Editing a nanobody against an acylphosphatase

The target is an acylphosphatase from unclassified Candidatus Riflebacteria.

Target sequence: MAENELIRIRLLVRGRVQGVGFRRFVWRVAQSLPIGGWVKNQPEGSVEIEACGAIGHIGHFISDVRAGSFLSRVDEIEELRREKLNQMPDAVFEIR

Starting nanobody, numbered sequentially along the chain: QVQLQESGGGLVQAGGSLRLSCAASGGVSIITAMGWFRQAPGKEREFVAASRISTGTKYYADSVRGRFTISRDNAKNTVYLEMNSLKPEDTAVYYCAAGTDRYANAYEQSSYAFWGQGTQVTVSS

The predicted pose of the binder on its target:
């Protein structure tokens, strides 16, 4: 695959990632990149993310998310699935 | 050039634990992902778990999620598979694999260019 190919990925982030401002942090990382999608808390304590964009930009996004914010601790990121996109969705990155 | 050496296989009772290791040597700078596949007698080789090197992103088959953990020693070019709550259906030859295309789908066997010789894991009931 080429780094400019568009994809949609689904990620699951585990660690101390709820109740510490982590979703706002992820949203800020996303604002610095040409990516769309969303972030939400899961009942079991993880955070789920959907990210849409060029593979290269998604790579940067994942690296920044893994570093985490001051109050958070990212222990693991799992990619649940991905799909190729023909065009970017119109939606901006949102907190859910 | 890239060579993968597995260790840690053996016989264990159901419910038990085992830790596999895979050390990479040779031209390791080209490796972008490492992972584990397994093949039971009479079955096709199937994906178990993988990790991307640069981001640390993990991949797990549904059948092992929550029981197996993949990890990597960043200094040693070694990946580990910690296998807990083992079941007889986990019995297989486990193969280490390494890929060099950082954009390839880590679940797919075709994404991996280098393979170890395999190590037998046997889970008795």
């Amino acid at each position: 695959m080429a780094e400019n190919e568009l994809i949609r990925i689904r990620l699951l982030v585990r660690g101390r990632v709820q109740g510490v401002g982590f979703r706002r942090f992820v949203w800020r990382v996303a604002q610095s990149l040409p990516i769309g999608g969303w972030v939400k808390n899961q009942p079991e304590g993880s955070v789920e993310i959907e990210a849409c964009g060029a593979i290269g930009h998604i790579g940067h996004f994942i690296s920044d998310v893994r570093a985490g914010s001051f109050l958070s601790r990212v222990d693991e990121i799992e990619e649940l699935r991905r799909e190729k996109l023909n065009q970017m969705p119109d939606a901006v990155f949102e907190i859910r | 050039q890239v060579q993968l050496q597995e260790s840690g296989g053996g016989l264990v009772q159901a419910g038990g634990s085992l830790r596999l290791s895979c050390a990479a040597s040779g031209g390791v700078s080209i490796i972008t992902a490492m992972g584990w596949f397994r093949q039971a007698p009479g079955k096709e080789r199937e994906f178990v778990a993988a990790s991307r090197i640069s981001t640390g992103t993990k991949y797990y088959a549904d059948s092992v999620r929550g029981r197996f953990t993949i990890s990597r020693d960043n200094a040693k070019n070694t990946v580990y598979l910690e296998m807990n709550s083992l079941k007889p259906e986990d019995t297989a030859v486990y193969y280490c694999a390494a890929g060099t295309d950082r954009y390839a789908n880590a679940y797919e066997q075709s994404s991996y260019a280098f393979w170890g010789q395999g190590t037998q894991v046997t889970v008795s009931s």

Nothing here was measured in a lab: the structures and the effect of every edit are computed.

Step 1. The starting binder is the first reference. Its CDR2 residue Thr55 rests on target Ile62 and makes a backbone hydrogen bond with target Arg66, while its CDR3 residue Tyr107 hydrogen-bonds to the backbone of target Glu79. What do Thr55Trp and Tyr107His do together?

Prediction: A large loss, with no reliable binding pose. Tryptophan may be too bulky beside the target helix, but neither edit can be singled out. Both are dropped.

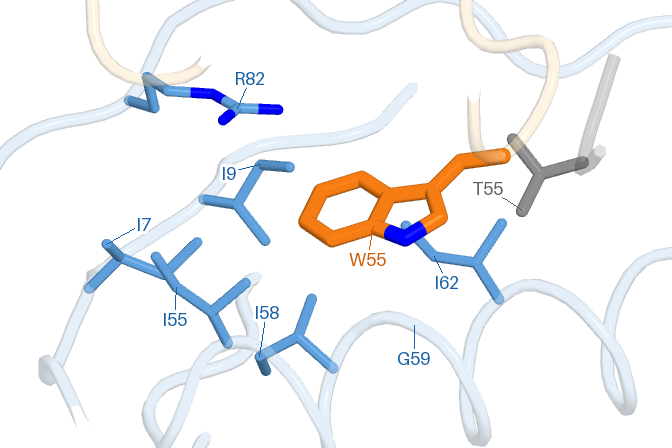
Thr55Trp near target Ile55, Ile62 and Arg82, with the old side chain gray, the new one orange and target residues blue. Each close-up shows one of several predicted models, with close polar atoms joined by dashes; the text goes by what most predictions agree on, which may be fewer bonds.

Step 2. Thr55 again starts against target Ile62 and Arg66. What about Thr55Val alone?

Prediction: The edit is predicted to impair binding severely, leaving the pose uncertain. Valine is about the size of threonine but lacks its hydroxyl, and the contacts do not explain so large an effect. The reference stands.

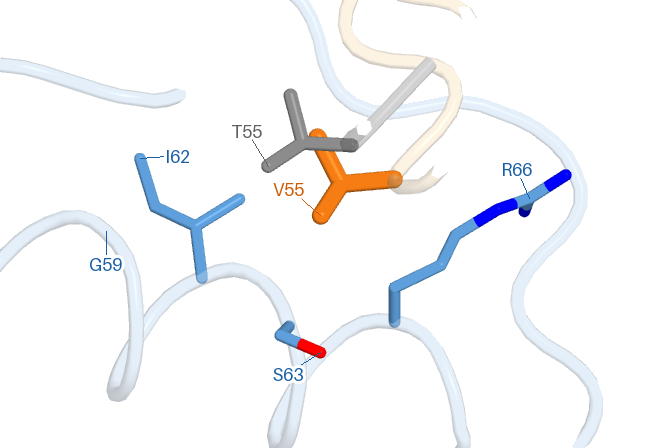
Thr55Val beside target Ile62, Ser63 and Arg66.

Step 3. Binder Tyr59, in CDR2, lies against target Glu79 and hydrogen-bonds to it. How does Tyr59His fare?

Prediction: A loss, and no dependable pose. The shorter histidine may be unable to supply both the packing and the hydrogen bond. Tyrosine stays.

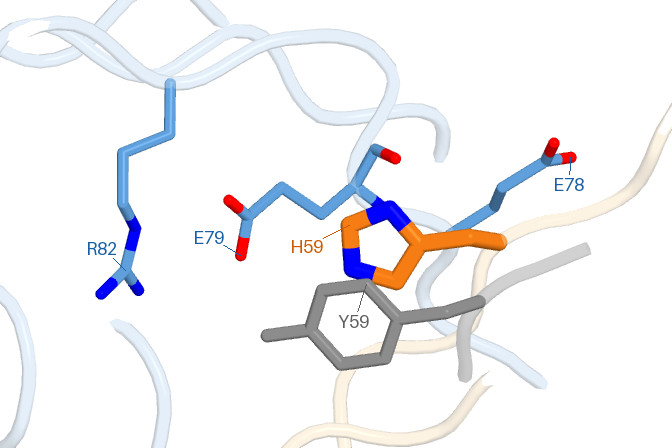
Tyr59His near target Glu78, Glu79 and Arg82.

Step 4. Binder Val28, in CDR1, has no steady target contact, and Gly56, in CDR2, makes a backbone hydrogen bond with target Arg66. What follows from Val28Thr with Gly56Glu?

Prediction: The pair is predicted to improve binding and becomes the reference. Glu56 lies against target Arg66 and forms a salt bridge, and binder Asn105 now meets target Arg82. Thr28 still makes no steady contact, so the new charge pair is the likelier cause, though it is not tested alone.

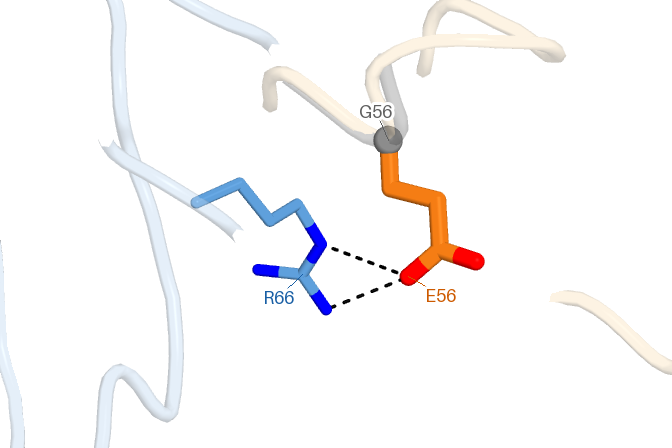
Gly56Glu beside target Arg66.

Step 5. Binder Tyr59 has its ring and hydroxyl against target Glu79. What does Tyr59Lys do?

Prediction: A large loss, without a trustworthy pose, so the edit is discarded. Lysine could in principle pair with glutamate, but this result and the histidine one suggest that the site depends on tyrosine's particular shape and hydroxyl.

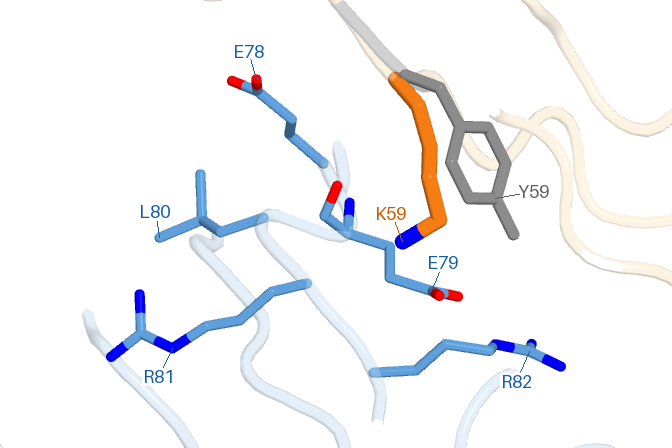
Tyr59Lys laid onto the earlier pose, along target Glu78 to Arg82.

Step 6. In the binder's CDR3, Ala104 grazes target Met1 and Arg82, and Asn105 rests on that arginine. What is the effect of Ala104Val with Asn105Tyr?

Prediction: The predicted loss is large, and no convincing pose emerges. Enlarging two neighbors may crowd the loop or distort it. Neither edit is kept.

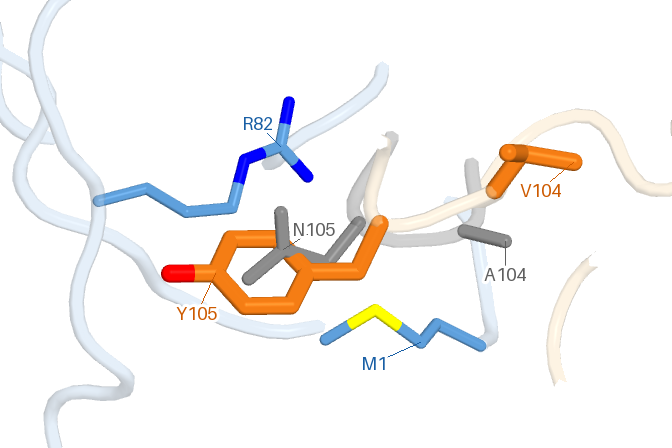
Ala104Val and Asn105Tyr laid onto the earlier pose, near target Met1 and Arg82.

Step 7. Binder Ala104 only brushes target Met1 and Arg82. How about Ala104Gly?

Prediction: A gain, making this the reference. Glycine has the same faint contacts, so they do not explain the result. Its backbone freedom may let CDR3 settle more comfortably.

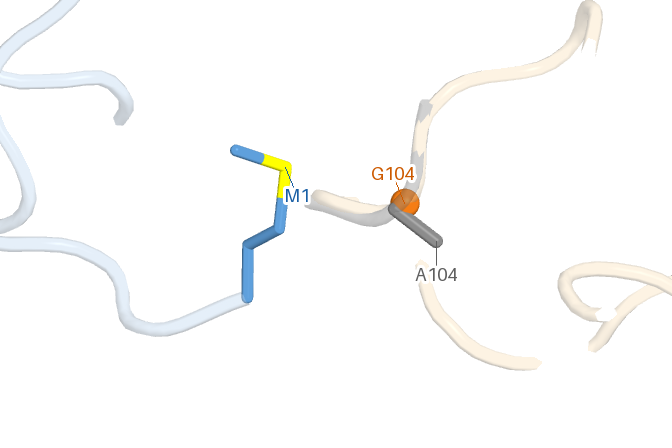
Ala104Gly near target Met1.

Step 8. Binder Thr55 sits against target Ile62. Binder Tyr103, in CDR3, packs against target Met1, Glu3 and Ile55, hydrogen-bonds to Glu3 and makes a backbone hydrogen bond with Arg82. What do Thr55Ile and Tyr103Ser do?

Prediction: They are predicted to impair binding greatly and are dropped. Ile55 of the binder keeps threonine's contacts, whereas Ser103 hardly reaches the target. Binder Arg102 gains a salt bridge to target Glu3, but binder Glu56, Asp101 and Asn105 lose interactions. Removing the ring is the likelier cause, although the edits are not separated.

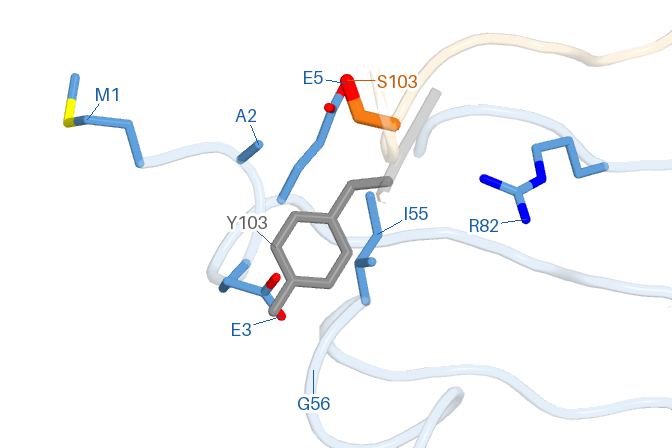
Tyr103Ser among target Met1, Glu3, Ile55 and Arg82.

Step 9. Binder Gly104 lies just within reach of target Met1 and Arg82. What happens with Gly104Phe?

Prediction: A large loss with no settled pose, so glycine stays. Together with glycine's advantage over alanine, this suggests that the position needs flexibility or has little room.

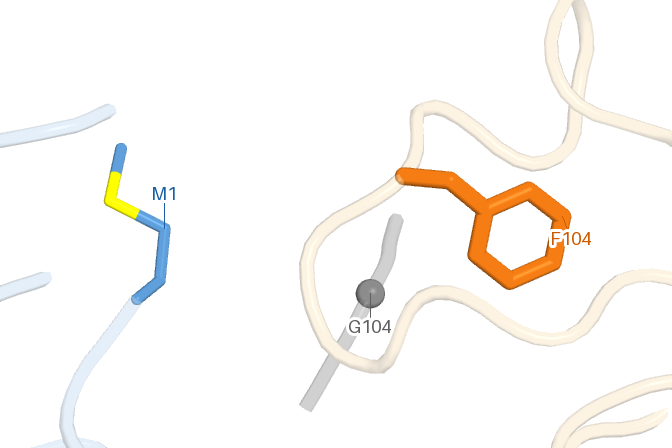
Gly104Phe near target Met1.

Step 10. Binder Thr55 contacts target Ile62 and Arg66, and Asp101, in CDR3, hydrogen-bonds to the backbone of target Met1. How does Thr55Glu with Asp101Leu compare?

Prediction: The reference stands, as the predicted loss is large. Glu55 keeps the old contacts and adds a salt bridge to target Arg82, but Leu101 has no steady partner. The pose shifts, breaking the salt bridge from binder Glu56 to target Arg66 and some packing. Either edit could be responsible, and the new charge pair does not make up the difference.

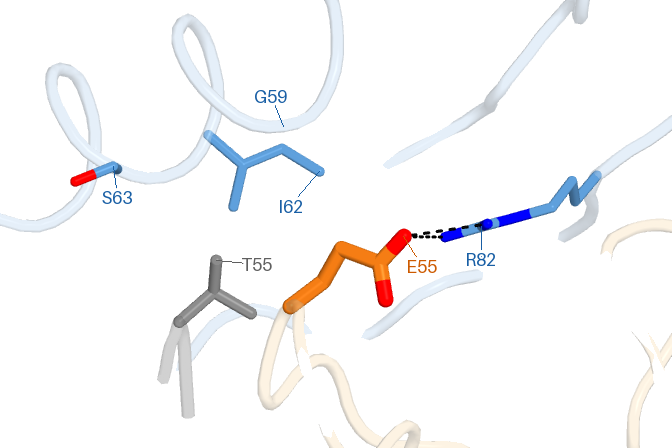
Thr55Glu near target Ile62, Ser63 and Arg82.

Step 11. Binder Gly104 skims target Met1 and Arg82, while Tyr107 hydrogen-bonds to the backbone of target Glu79 and leans on Leu80. What comes of Gly104Asp with Tyr107Trp?

Prediction: Another large loss, with the pose unresolved. Aspartate may restrict the loop, or tryptophan may fit poorly against the target strand. Both are discarded.

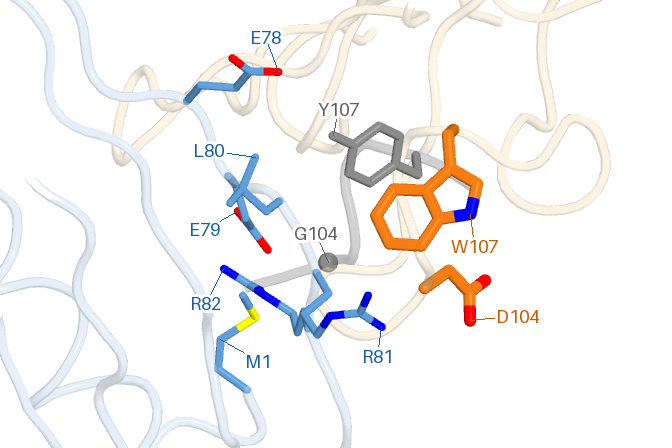
Gly104Asp and Tyr107Trp near target Met1 and Glu78 to Arg82.

Step 12. Binder Tyr107 still contacts the target's Glu79 backbone and Leu80. What does Tyr107Phe do?

Prediction: It is predicted to improve binding and becomes the reference. Phe107 gives up the hydrogen bond and packs against target Leu80 and Arg81. Binder Thr57 gains contact with target Ile77, and binder Arg65 is no longer close to the like-charged target Arg14, though Tyr103 loses its backbone bond with target Arg82. Without its hydroxyl, the ring probably seats better on the strand.

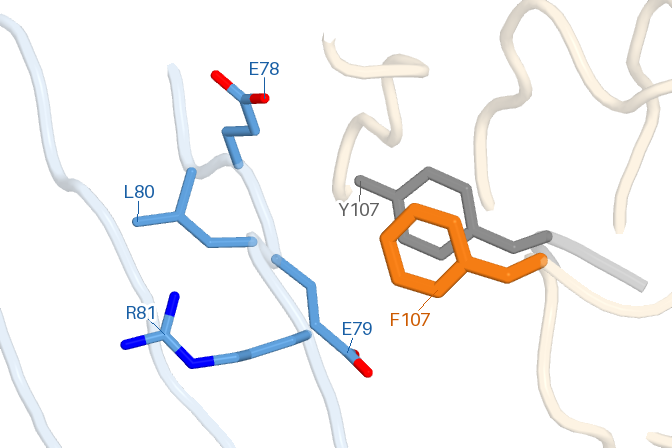
Tyr107Phe beside target Glu79, Leu80 and Arg81.

Step 13. In the binder's CDR2, Thr55 contacts target Ile62 and Arg66, and Thr57 rests on target Ile77 and Glu79. What about Thr55Val with Thr57Val?

Prediction: A gain, and both edits enter the reference. Val55 packs against target Ile62, Ser63 and Arg66, while Val57 keeps threonine's partners. Binder Glu56 adds a backbone hydrogen bond with target Arg66, and binder Lys58 a salt bridge with target Glu76. Nonpolar side chains plausibly suit the two target isoleucines. Yet Thr55Val alone was a large predicted loss in step 2, so its effect seems to depend on Val57 or the edits adopted since.

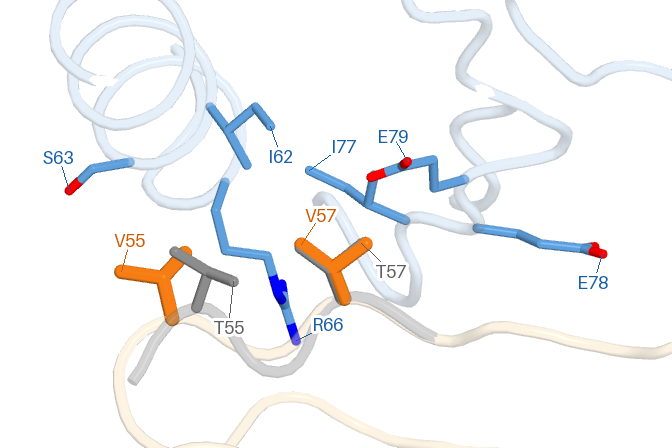
Thr55Val and Thr57Val near target Ile62, Arg66, Ile77 and Glu79.

Step 14. Binder Val57 lies against target Ile77 and Glu79. How does Val57Ser fare?

Prediction: Serine is predicted to impair binding severely, and no reliable pose remains. Threonine and valine both have a branched side chain that can cover this patch, and serine is probably too small. Valine stays.

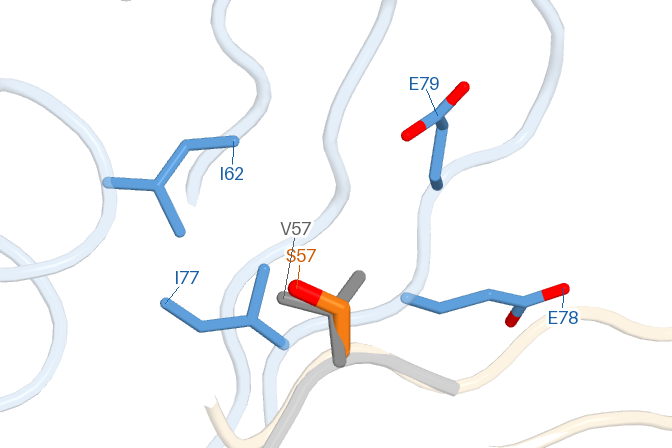
Val57Ser laid onto the earlier pose, near target Ile62, Ile77 and Glu79.

Step 15. Binder Tyr103 packs against target Met1, Glu3 and Ile55 and hydrogen-bonds to Glu3. What is the effect of Tyr103Gln?

Prediction: A loss, so the edit is dropped. Glutamine touches target Glu3 and Ile55 and bonds to the Glu3 backbone, but no longer packs against Met1. Binder Asp101 also loses its bond to that methionine. A broad ring seems to hold the target's N-terminus better.

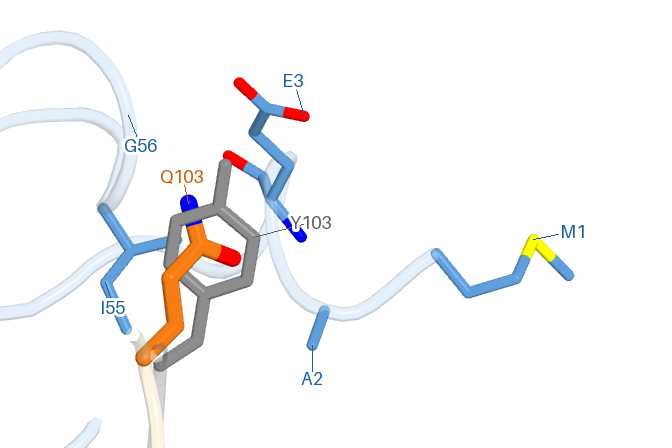
Tyr103Gln near target Met1, Glu3 and Ile55.

Step 16. Binder Tyr103 has those same contacts, and Ala113, in CDR3, has no steady ones. What do Tyr103Trp and Ala113Ser do?

Prediction: Essentially no change, and the reference stands. Trp103 lacks the hydrogen bond to target Glu3 but covers Met1, Glu3, Ile55 and also Gly56. Ser113 makes no steady contact. The extra aromatic surface may offset the missing bond.

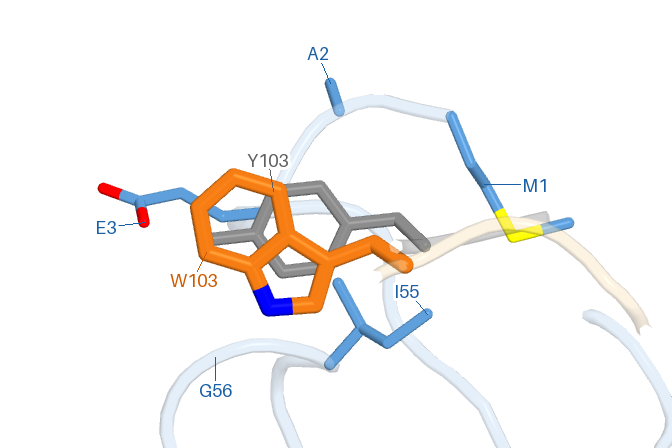
Tyr103Trp near target Met1, Glu3, Ile55 and Gly56.

Step 17. Binder Asn105 rests on target Arg82. What does Asn105Tyr do by itself?

Prediction: A loss, so asparagine stays. Tyr105 keeps the packing and adds a hydrogen bond to the backbone of target Arg82, but binder Phe107 loses contact with target Leu80 and Arg81. The larger residue apparently wins its bond at the expense of more useful packing nearby.

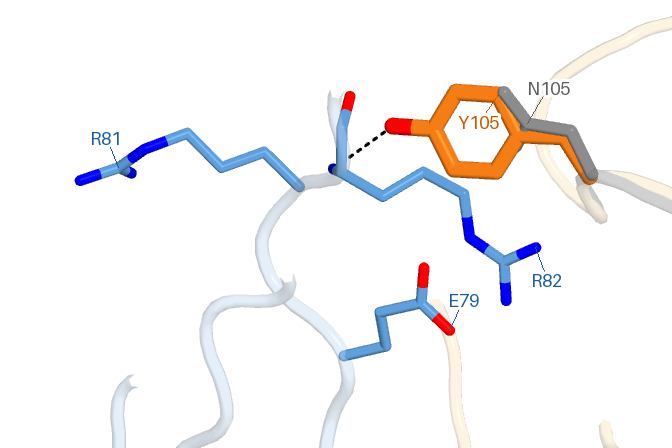
Asn105Tyr near target Glu79, Arg81 and Arg82.

The best design is the reference from step 13, carrying Val28Thr, Thr55Val, Gly56Glu, Thr57Val, Ala104Gly and Tyr107Phe. It shows a large predicted gain over the start, with a confidently modelled interface.

Final sequence: QVQLQESGGGLVQAGGSLRLSCAASGGTSIITAMGWFRQAPGKEREFVAASRISVEVKYYADSVRGRFTISRDNAKNTVYLEMNSLKPEDTAVYYCAAGTDRYGNAFEQSSYAFWGQGTQVTVSS

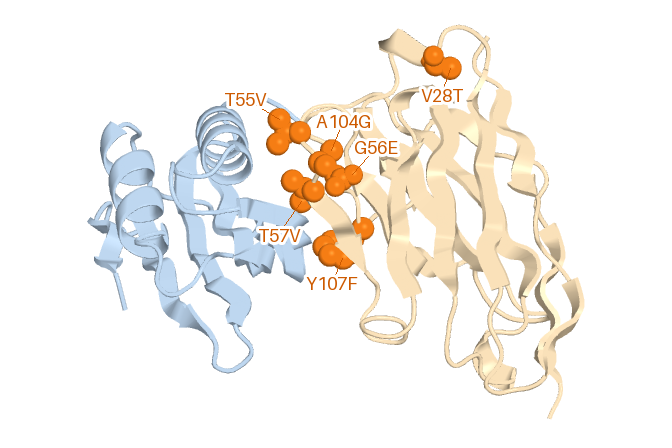
The final complex, with the target pale blue, the binder pale orange and side chains that differ from the start as orange spheres.

The predictions favor a binder that grips the target strand from Glu76 to Arg82. Binder Lys58 pairs backbone to backbone with target Ile77 and Glu79 and forms a salt bridge with Glu76, while framework Tyr60 and Arg65 engage target Glu78. Along this strand, the favored binder side chains are a branched one at 57, tyrosine at 59 and phenylalanine at 107. Against the target helix bearing Ile62 and Arg66, they are glutamate at 56 and valine at 55, the latter only in the company of Val57 and the other adopted edits.

Near the target's N-terminus, the predictions favor a large aromatic residue at binder position 103, glycine at 104 and asparagine over tyrosine at 105, with Asp101 bonded to the backbone of target Met1. They disfavor bulk at 104 and 105, smaller polar residues at 57 and 103, histidine or lysine at 59, and new polar bonds that come at the cost of existing packing.